Client: The target is a Myb-like domain-containing protein from Talaromyces sect. Islandici: MAHGSKWTREQHRYIIIMKLGTNYLWREIADRFREKFPKTTVNGKDCESKFNKELKFGAERFWVEDFKRDGTIPEGDDAGRIIGLLVLWLGELPLENREL

The starting minibinder is: SEELIKAAEEIIEENIEEMREIAEESLEEHLEDESEEEKEEIINEVLDKASNSFKKPYLFYEEFKEYGVSPEELLLLSLEQIIQIVISKLEKNQ

A model of the two together, with the target as the first chain:
Amino acid sequence: MAHGSKWTREQHRYIIIMKLGTNYLWREIADRFREKFPKTTVNGKDCESKFNKELKFGAERFWVEDFKRDGTIPEGDDAGRIIGLLVLWLGELPLENREL
Amino acid sequence: SEELIKAAEEIIEENIEEMREIAEESLEEHLEDESEEEKEEIINEVLDKASNSFKKPYLFYEEFKEYGVSPEELLLLSLEQIIQIVISKLEKNQ
Repeated sequence: MAHGSKWTREQHRYIIIMKLGTNYLWREIADRFREKFPKTTVNGKDCESKFNKELKFGAERFWVEDFKRDGTIPEGDDAGRIIGLLVLWLGELPLENREL
Repeated sequence: SEELIKAAEEIIEENIEEMREIAEESLEEHLEDESEEEKEEIINEVLDKASNSFKKPYLFYEEFKEYGVSPEELLLLSLEQIIQIVISKLEKNQ
């Protein structure tokens, strides 16, 4: 399911937020990904490849980076959604693993 | 959606004193060398940024309800993130 071109937007946002908002290794991101999306077989290589080839060039990656810089909420149509997810998903993690 | 923004502002007003207390306590040791005027400016900026960082996600709160978070919890989480960003910046200046 998560292999190839059938990733959901929520899964894309999860990868972006976990990569940019934590100090987790790709393997650790994948472990948490499978906990959140339990019918997937995604591994660390899949997460890294998806991010490097597609997600780091998209608007949502830049919106997260703007927020990390100084708390700025970007003006994009979905910016409130991705920052809300960032706040919620990082809020579940120990502070020592968050990298804001 | 002006109605949602006004609702978000009411939530902020109901919690602003608690948010200030949290920010003052969280930043106390990081701001001990600043004048009282400078401390107040920094605290006010934190509260403004946290309020603004809450308002936009609040427009989509119906999508977040499945996570079991209340609007007040979302606001306080937004404050926590802004405080951590500010702490990170203050530590880099030392």

Where do they meet?

Consultant: The binder's second and third helices cover a hydrophobic target patch including Phe67, Ile73, Ile83, Val87 and Leu88, bordered by Asp70, Arg81 and Arg98. Nothing here has been made or measured; structures and outcomes alike are computed.

Client: True or false: K56L+P57I+Q84E weakens binding.

Consultant: False; predicted binding improves, making this the current lead. On helix 2, Leu56 keeps target Ile73 but loses lysine's hydrogen bond to the Pro74 backbone, while Ile57 trades target Gly80 for Ile73, retaining Ile83 and Gly84. On helix 3, Glu84 gains a salt bridge to target Arg98. Binder Ser53 also gains a hydrogen bond to the target's Gly71 backbone. No single mutation can take the credit.

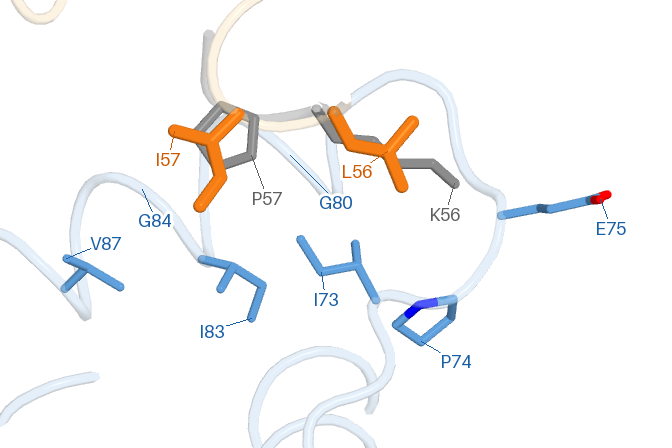
P57I and K56L near target Ile73, Ile83 and Gly84, with old side chains gray, new ones orange and target residues blue. Throughout, dashed lines are the polar contacts of just the one model drawn; the discussion ignores those that don't recur across predictions.

Client: How does F60G+E84Q look?

Consultant: Unremarkable: predicted binding is about unchanged, so the lead stays. Helix 2 loses Phe60's packing on target Gly80 and Arg81, and Gln84 swaps the salt bridge for contact with target Leu95. Neither old interaction seems essential.

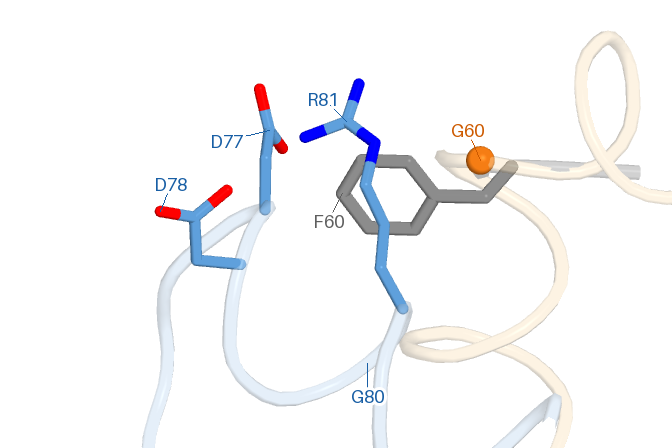
F60G near target Gly80 and Arg81.

Client: Is binding impaired by S53Y+F64M+K89H?

Consultant: Yes, severely, in the prediction. No reliable pose emerges. Lys89 was peripheral, but Ser53 bonded to target Gly71, and Phe64 on helix 2 covered target Arg81, Gly84, Leu85 and Leu88. Either replacement could be responsible.

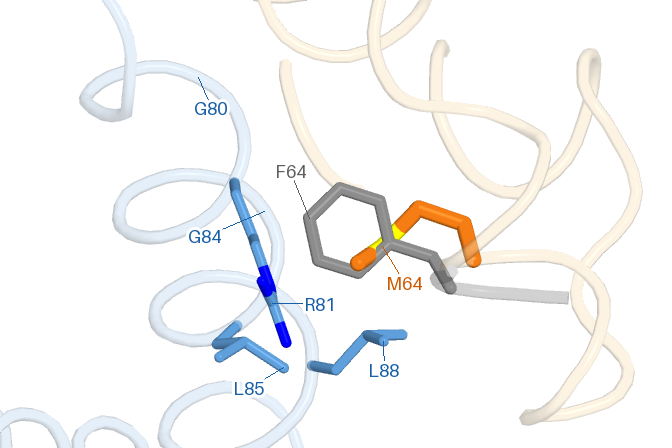
F64M near target Gly84, Leu85 and Leu88.

Client: Is F60D+K89A likely to make the binder stickier?

Consultant: No, likely less sticky. Asp60 forms a salt bridge with target Arg81 but leaves Gly80, and Ala89 loses faint contact with target Arg69 and Asp70. Since glycine was tolerated at 60, losing the ring seems an insufficient explanation.

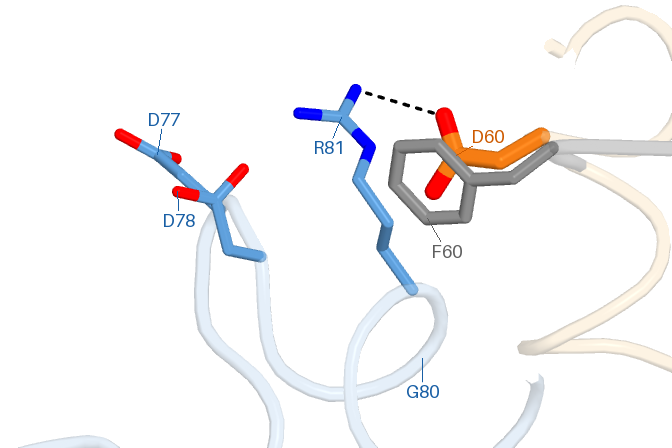
F60D near target Gly80 and Arg81.

Client: True or false: with S53A, the binder falls behind the current lead.

Consultant: True; it is predicted to bind far less well, with no dependable pose. Alanine removes only the hydroxyl, suggesting that the hydrogen bond to target Gly71 helps anchor helix 2.

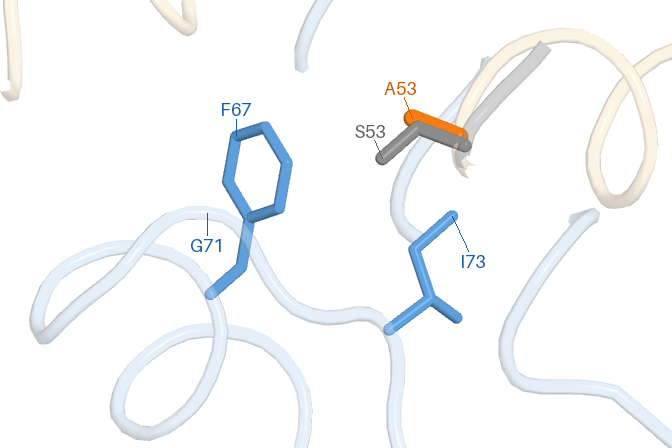
S53A laid onto the earlier pose, near target Gly71 and Ile73.

Client: How does S53A+I57A look?

Consultant: Very poor; modelled binding deteriorates sharply. The Gly71 bond disappears, Ala53 merely grazes target Ile73, and Ala57 no longer reaches Ile73 or Ile83. Binder Tyr67 also loses its hydrogen bond to target Glu10.

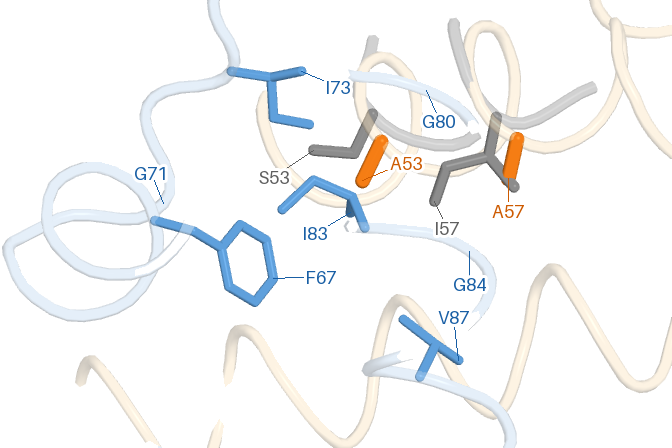
I57A and S53A near target Gly71, Ile73 and Ile83.

Client: Is binding impaired by I57A+Y67K+L77F?

Consultant: Yes, heavily, and the prediction settles on no pose. Besides shrinking Ile57, this removes helix 2's Tyr67, which bonded to target Glu10 and lay against Leu85, Leu88 and Trp89. It also enlarges helix 3's Leu77 beside target Val87. The effects can't be separated.

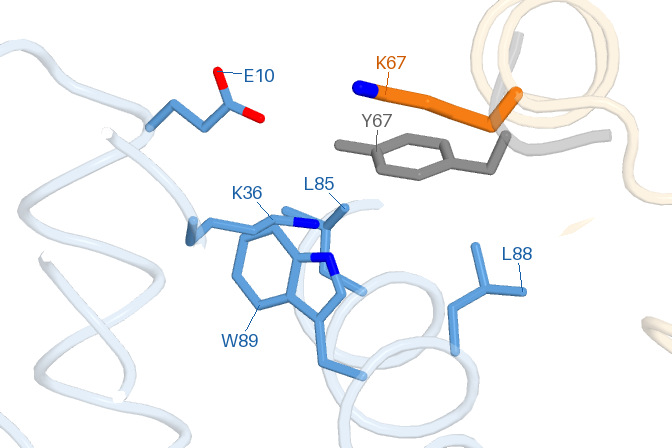
Y67K laid onto the earlier pose, near target Glu10, Leu88 and Trp89.

Client: Is V69P likely to add stickiness?

Consultant: No, likely far less sticky. This loop position still touches target Leu88, but binder Ser53 and Ile57 lose target Ile73, and the Gly71 bond breaks. Proline's constrained backbone may reposition helix 2.

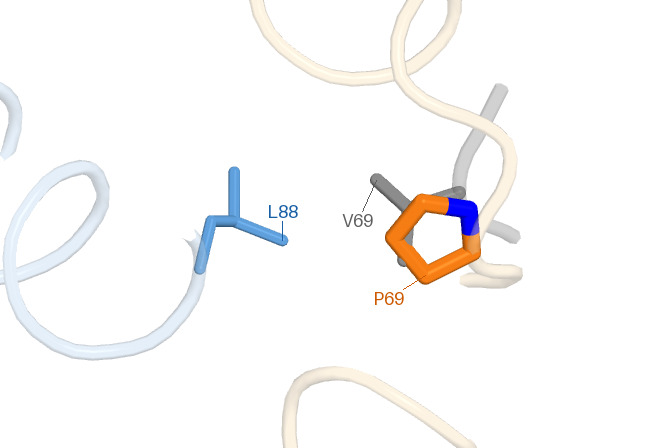
V69P beside target Leu88.

Client: True or false: I57M leaves the binder weaker.

Consultant: True, much weaker by prediction. The pose shifts, with Met57 meeting target Leu86 and Val87 instead of Ile73, Ile83 and Gly84, and binder Tyr67 losing target Glu10. Shape apparently matters here as well as hydrophobicity.

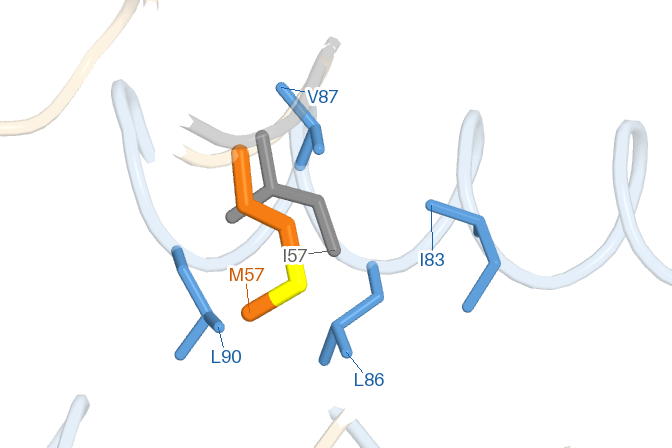
I57M near target Leu86 and Val87, with the old binder laid onto the new pose.

Client: How does L56W+F64Q+S88M look?

Consultant: Very poor; predicted binding plunges, without a trustworthy pose. Tryptophan adds bulk beside target Ile73, glutamine puts a polar group by Leu85 and Leu88, and methionine removes the hydroxyl of helix 3's Ser88, which bonded to the target's Leu100 backbone. Any could contribute.

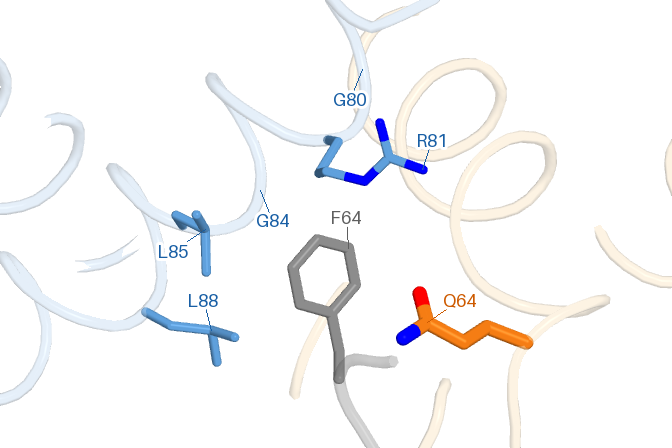
F64Q laid onto the earlier pose, near target Leu85 and Leu88.

Client: Is binding impaired by I57Q+F60M?

Consultant: Yes, the predicted loss is large. Gln57 keeps target Gly84 but loses Ile73 and Ile83, while Met60 trades target Gly80 for Asp77. Binder Ser53 and Ser88 lose their hydrogen bonds. Given the earlier results, position 57 is the likelier cause.

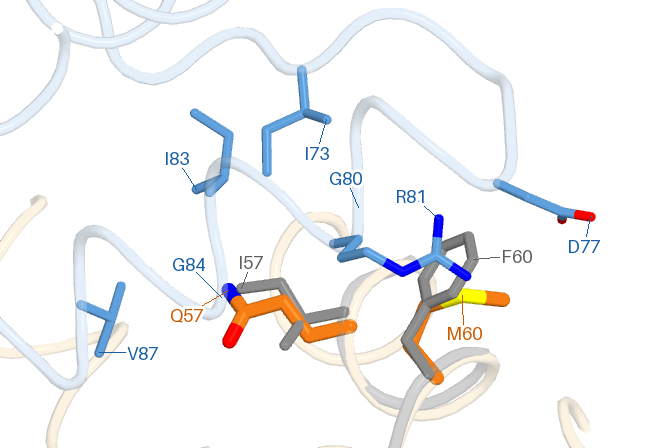
I57Q and F60M near target Ile73, Arg81 and Gly84.

Client: Is S78T likely to make it stickier?

Consultant: Yes, likely stickier, and it becomes the current lead. Like serine, Thr78 on helix 3 only brushes target Val87, so local contacts don't explain the gain. Elsewhere, binder Lys49 forms a salt bridge with target Asp70.

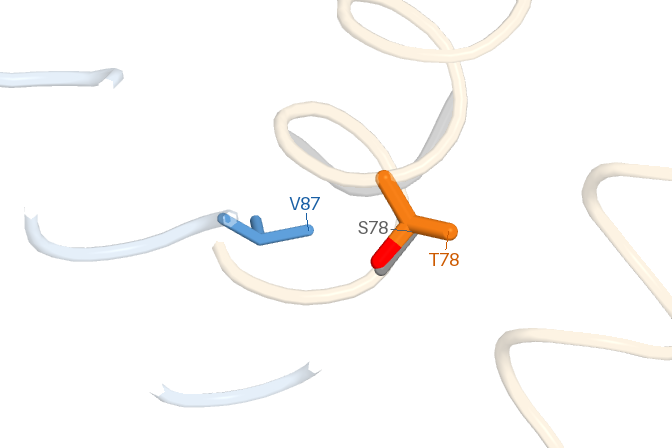
S78T beside target Val87.

Client: True or false: G68P+E80Y costs affinity.

Consultant: False; predicted affinity is about the same, and the lead stays. Loop position 68 has no steady target contact either way. Tyr80 on helix 3 gives up the salt bridge to target Arg98, and Lys49 loses its own, so both look dispensable.

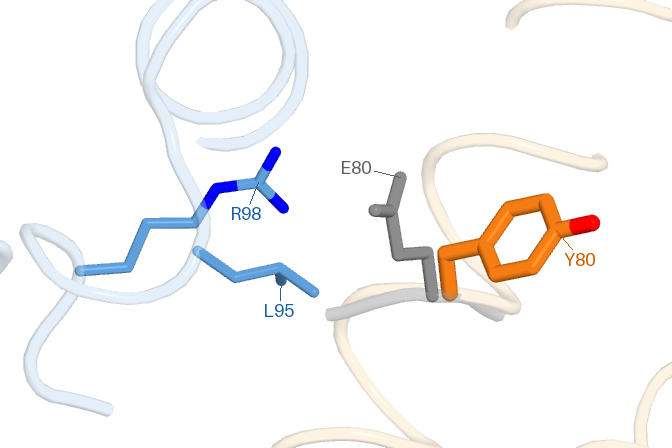
E80Y near target Leu95 and Arg98.

Client: How does E63W look?

Consultant: Very poor; computed binding drops steeply, leaving the pose uncertain. Glu63 on helix 2 packed against target Arg81 and paired with its charge. Lost charge, added bulk or both may be responsible.

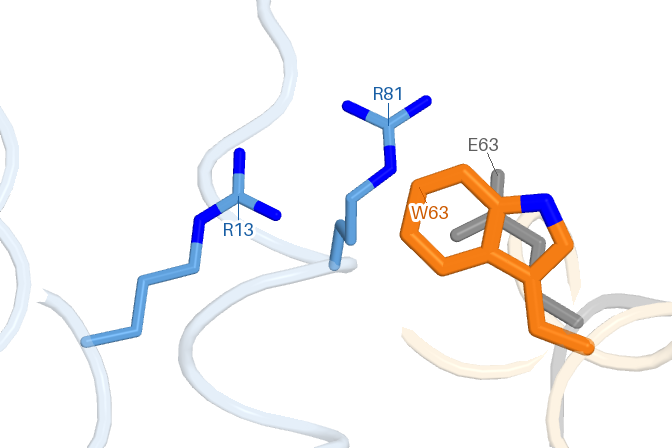
E63W laid onto the earlier pose, near target Arg13 and Arg81.

Client: Is binding impaired by E28K+K39R+S53A?

Consultant: Yes, strongly, as modelled. Positions 28 and 39, on helices 1 and 2, stay clear of the target. Ala53 keeps target Ile73 but loses the Gly71 bond, and Lys49's salt bridge goes too. This echoes S53A alone.

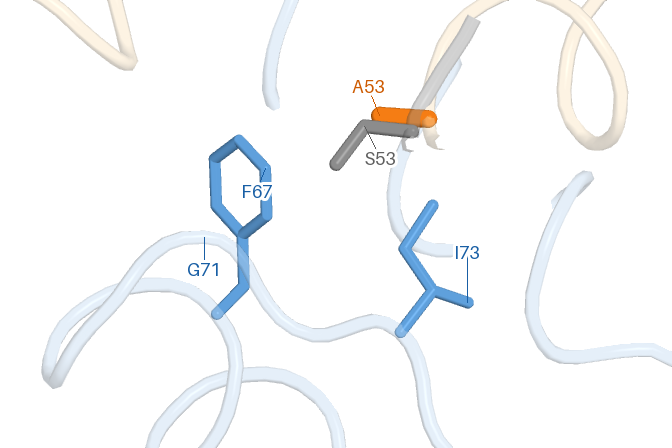
S53A near target Gly71 and Ile73.

Client: Is I85Y likely to add stickiness?

Consultant: No, likely much less sticky. On helix 3, Tyr85 keeps target Phe67 and Leu100 but trades Asp70 for Lys68, and binder Lys49's salt bridge disappears. The larger ring may fit poorly, though the contacts hardly explain so large a drop.

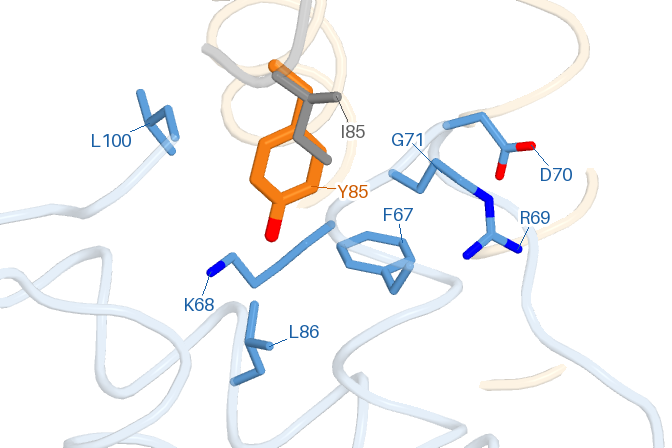
I85Y near target Phe67, Lys68 and Leu100.

Client: True or false: with Y67L+V69I, it no longer binds as well.

Consultant: True; predicted binding is far weaker, and the pose moves. Leu67 leaves target Leu85 and Leu88 and just skims Glu92, while Ile69 loses Leu88. Staying hydrophobic appears not to be enough here.

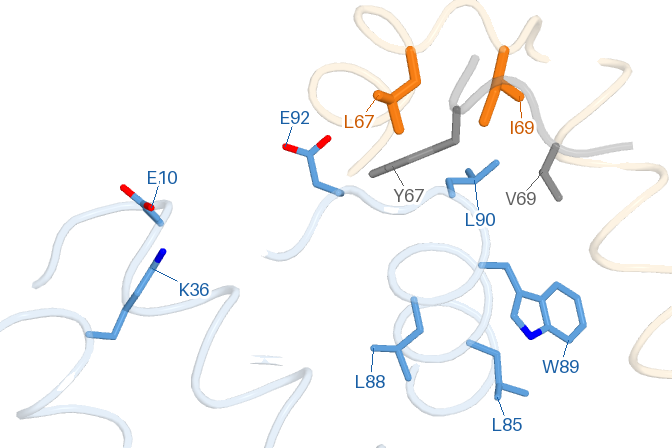
Y67L and V69I near target Leu85, Leu88 and Glu92.

Client: How does Q81I+S88N look?

Consultant: Promising: predicted binding improves, giving a new lead. On helix 3, Ile81 keeps target Phe67 and Val87 and trades Leu90 for Leu100, nonpolar surroundings that plausibly suit it better than glutamine. Asn88 hydrogen-bonds to the Leu100 backbone, which serine scarcely reached in the previous lead. Binder Glu84 regains its salt bridge to target Arg98, though Lys49 loses its bridge. The two mutations' contributions remain unseparated.

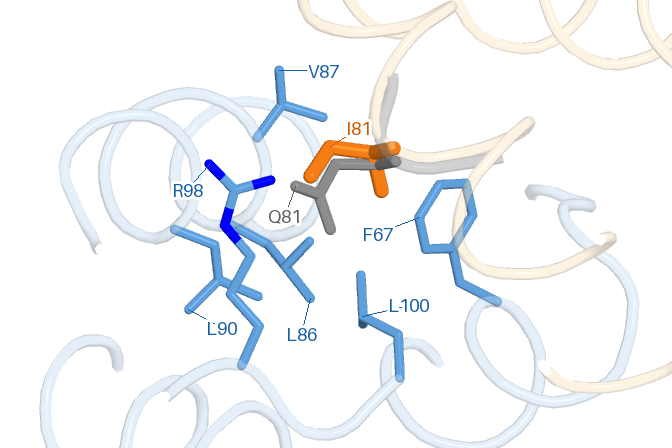
Q81I near target Phe67, Val87 and Leu100.

Client: Which candidate is best overall?

Consultant: That one, carrying K56L+P57I+S78T+Q81I+Q84E+S88N. It is predicted to bind far better than the start, with a confidently modelled interface.

Its sequence is: SEELIKAAEEIIEENIEEMREIAEESLEEHLEDESEEEKEEIINEVLDKASNSFKLIYLFYEEFKEYGVSPEELLLLTLEIIIEIVINKLEKNQ

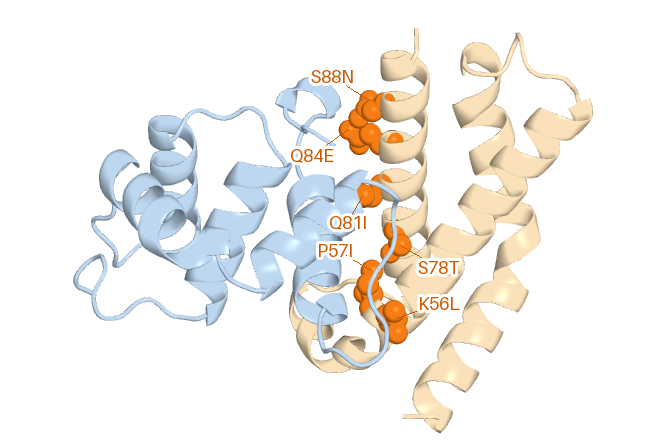
The final complex, with the target pale blue, the binder pale orange and side chains differing from the start as orange spheres.

Client: What does this target want from a binder?

Consultant: On helix 2, the predictions favor a small hydrogen-bonding Ser53 at target Gly71, branched Ile57 against Ile73 and Ile83, and acidic Glu63 at Arg81. Aromatic Phe64 and Tyr67, with loop residue Val69, cover the area around target Leu88, though the aromatics were only changed alongside other mutations.

On helix 3, they favor aliphatic Ile81 and Ile85 against target Phe67, Thr78 beside Val87, and Asn88 at the Leu100 backbone. The salt bridges to target Arg98 and Asp70 seem negotiable, as does the ring at binder position 60.

They argue against removing the hydroxyl at 53, methionine at 57, proline at 69, and bulky aromatics at 63 or 85.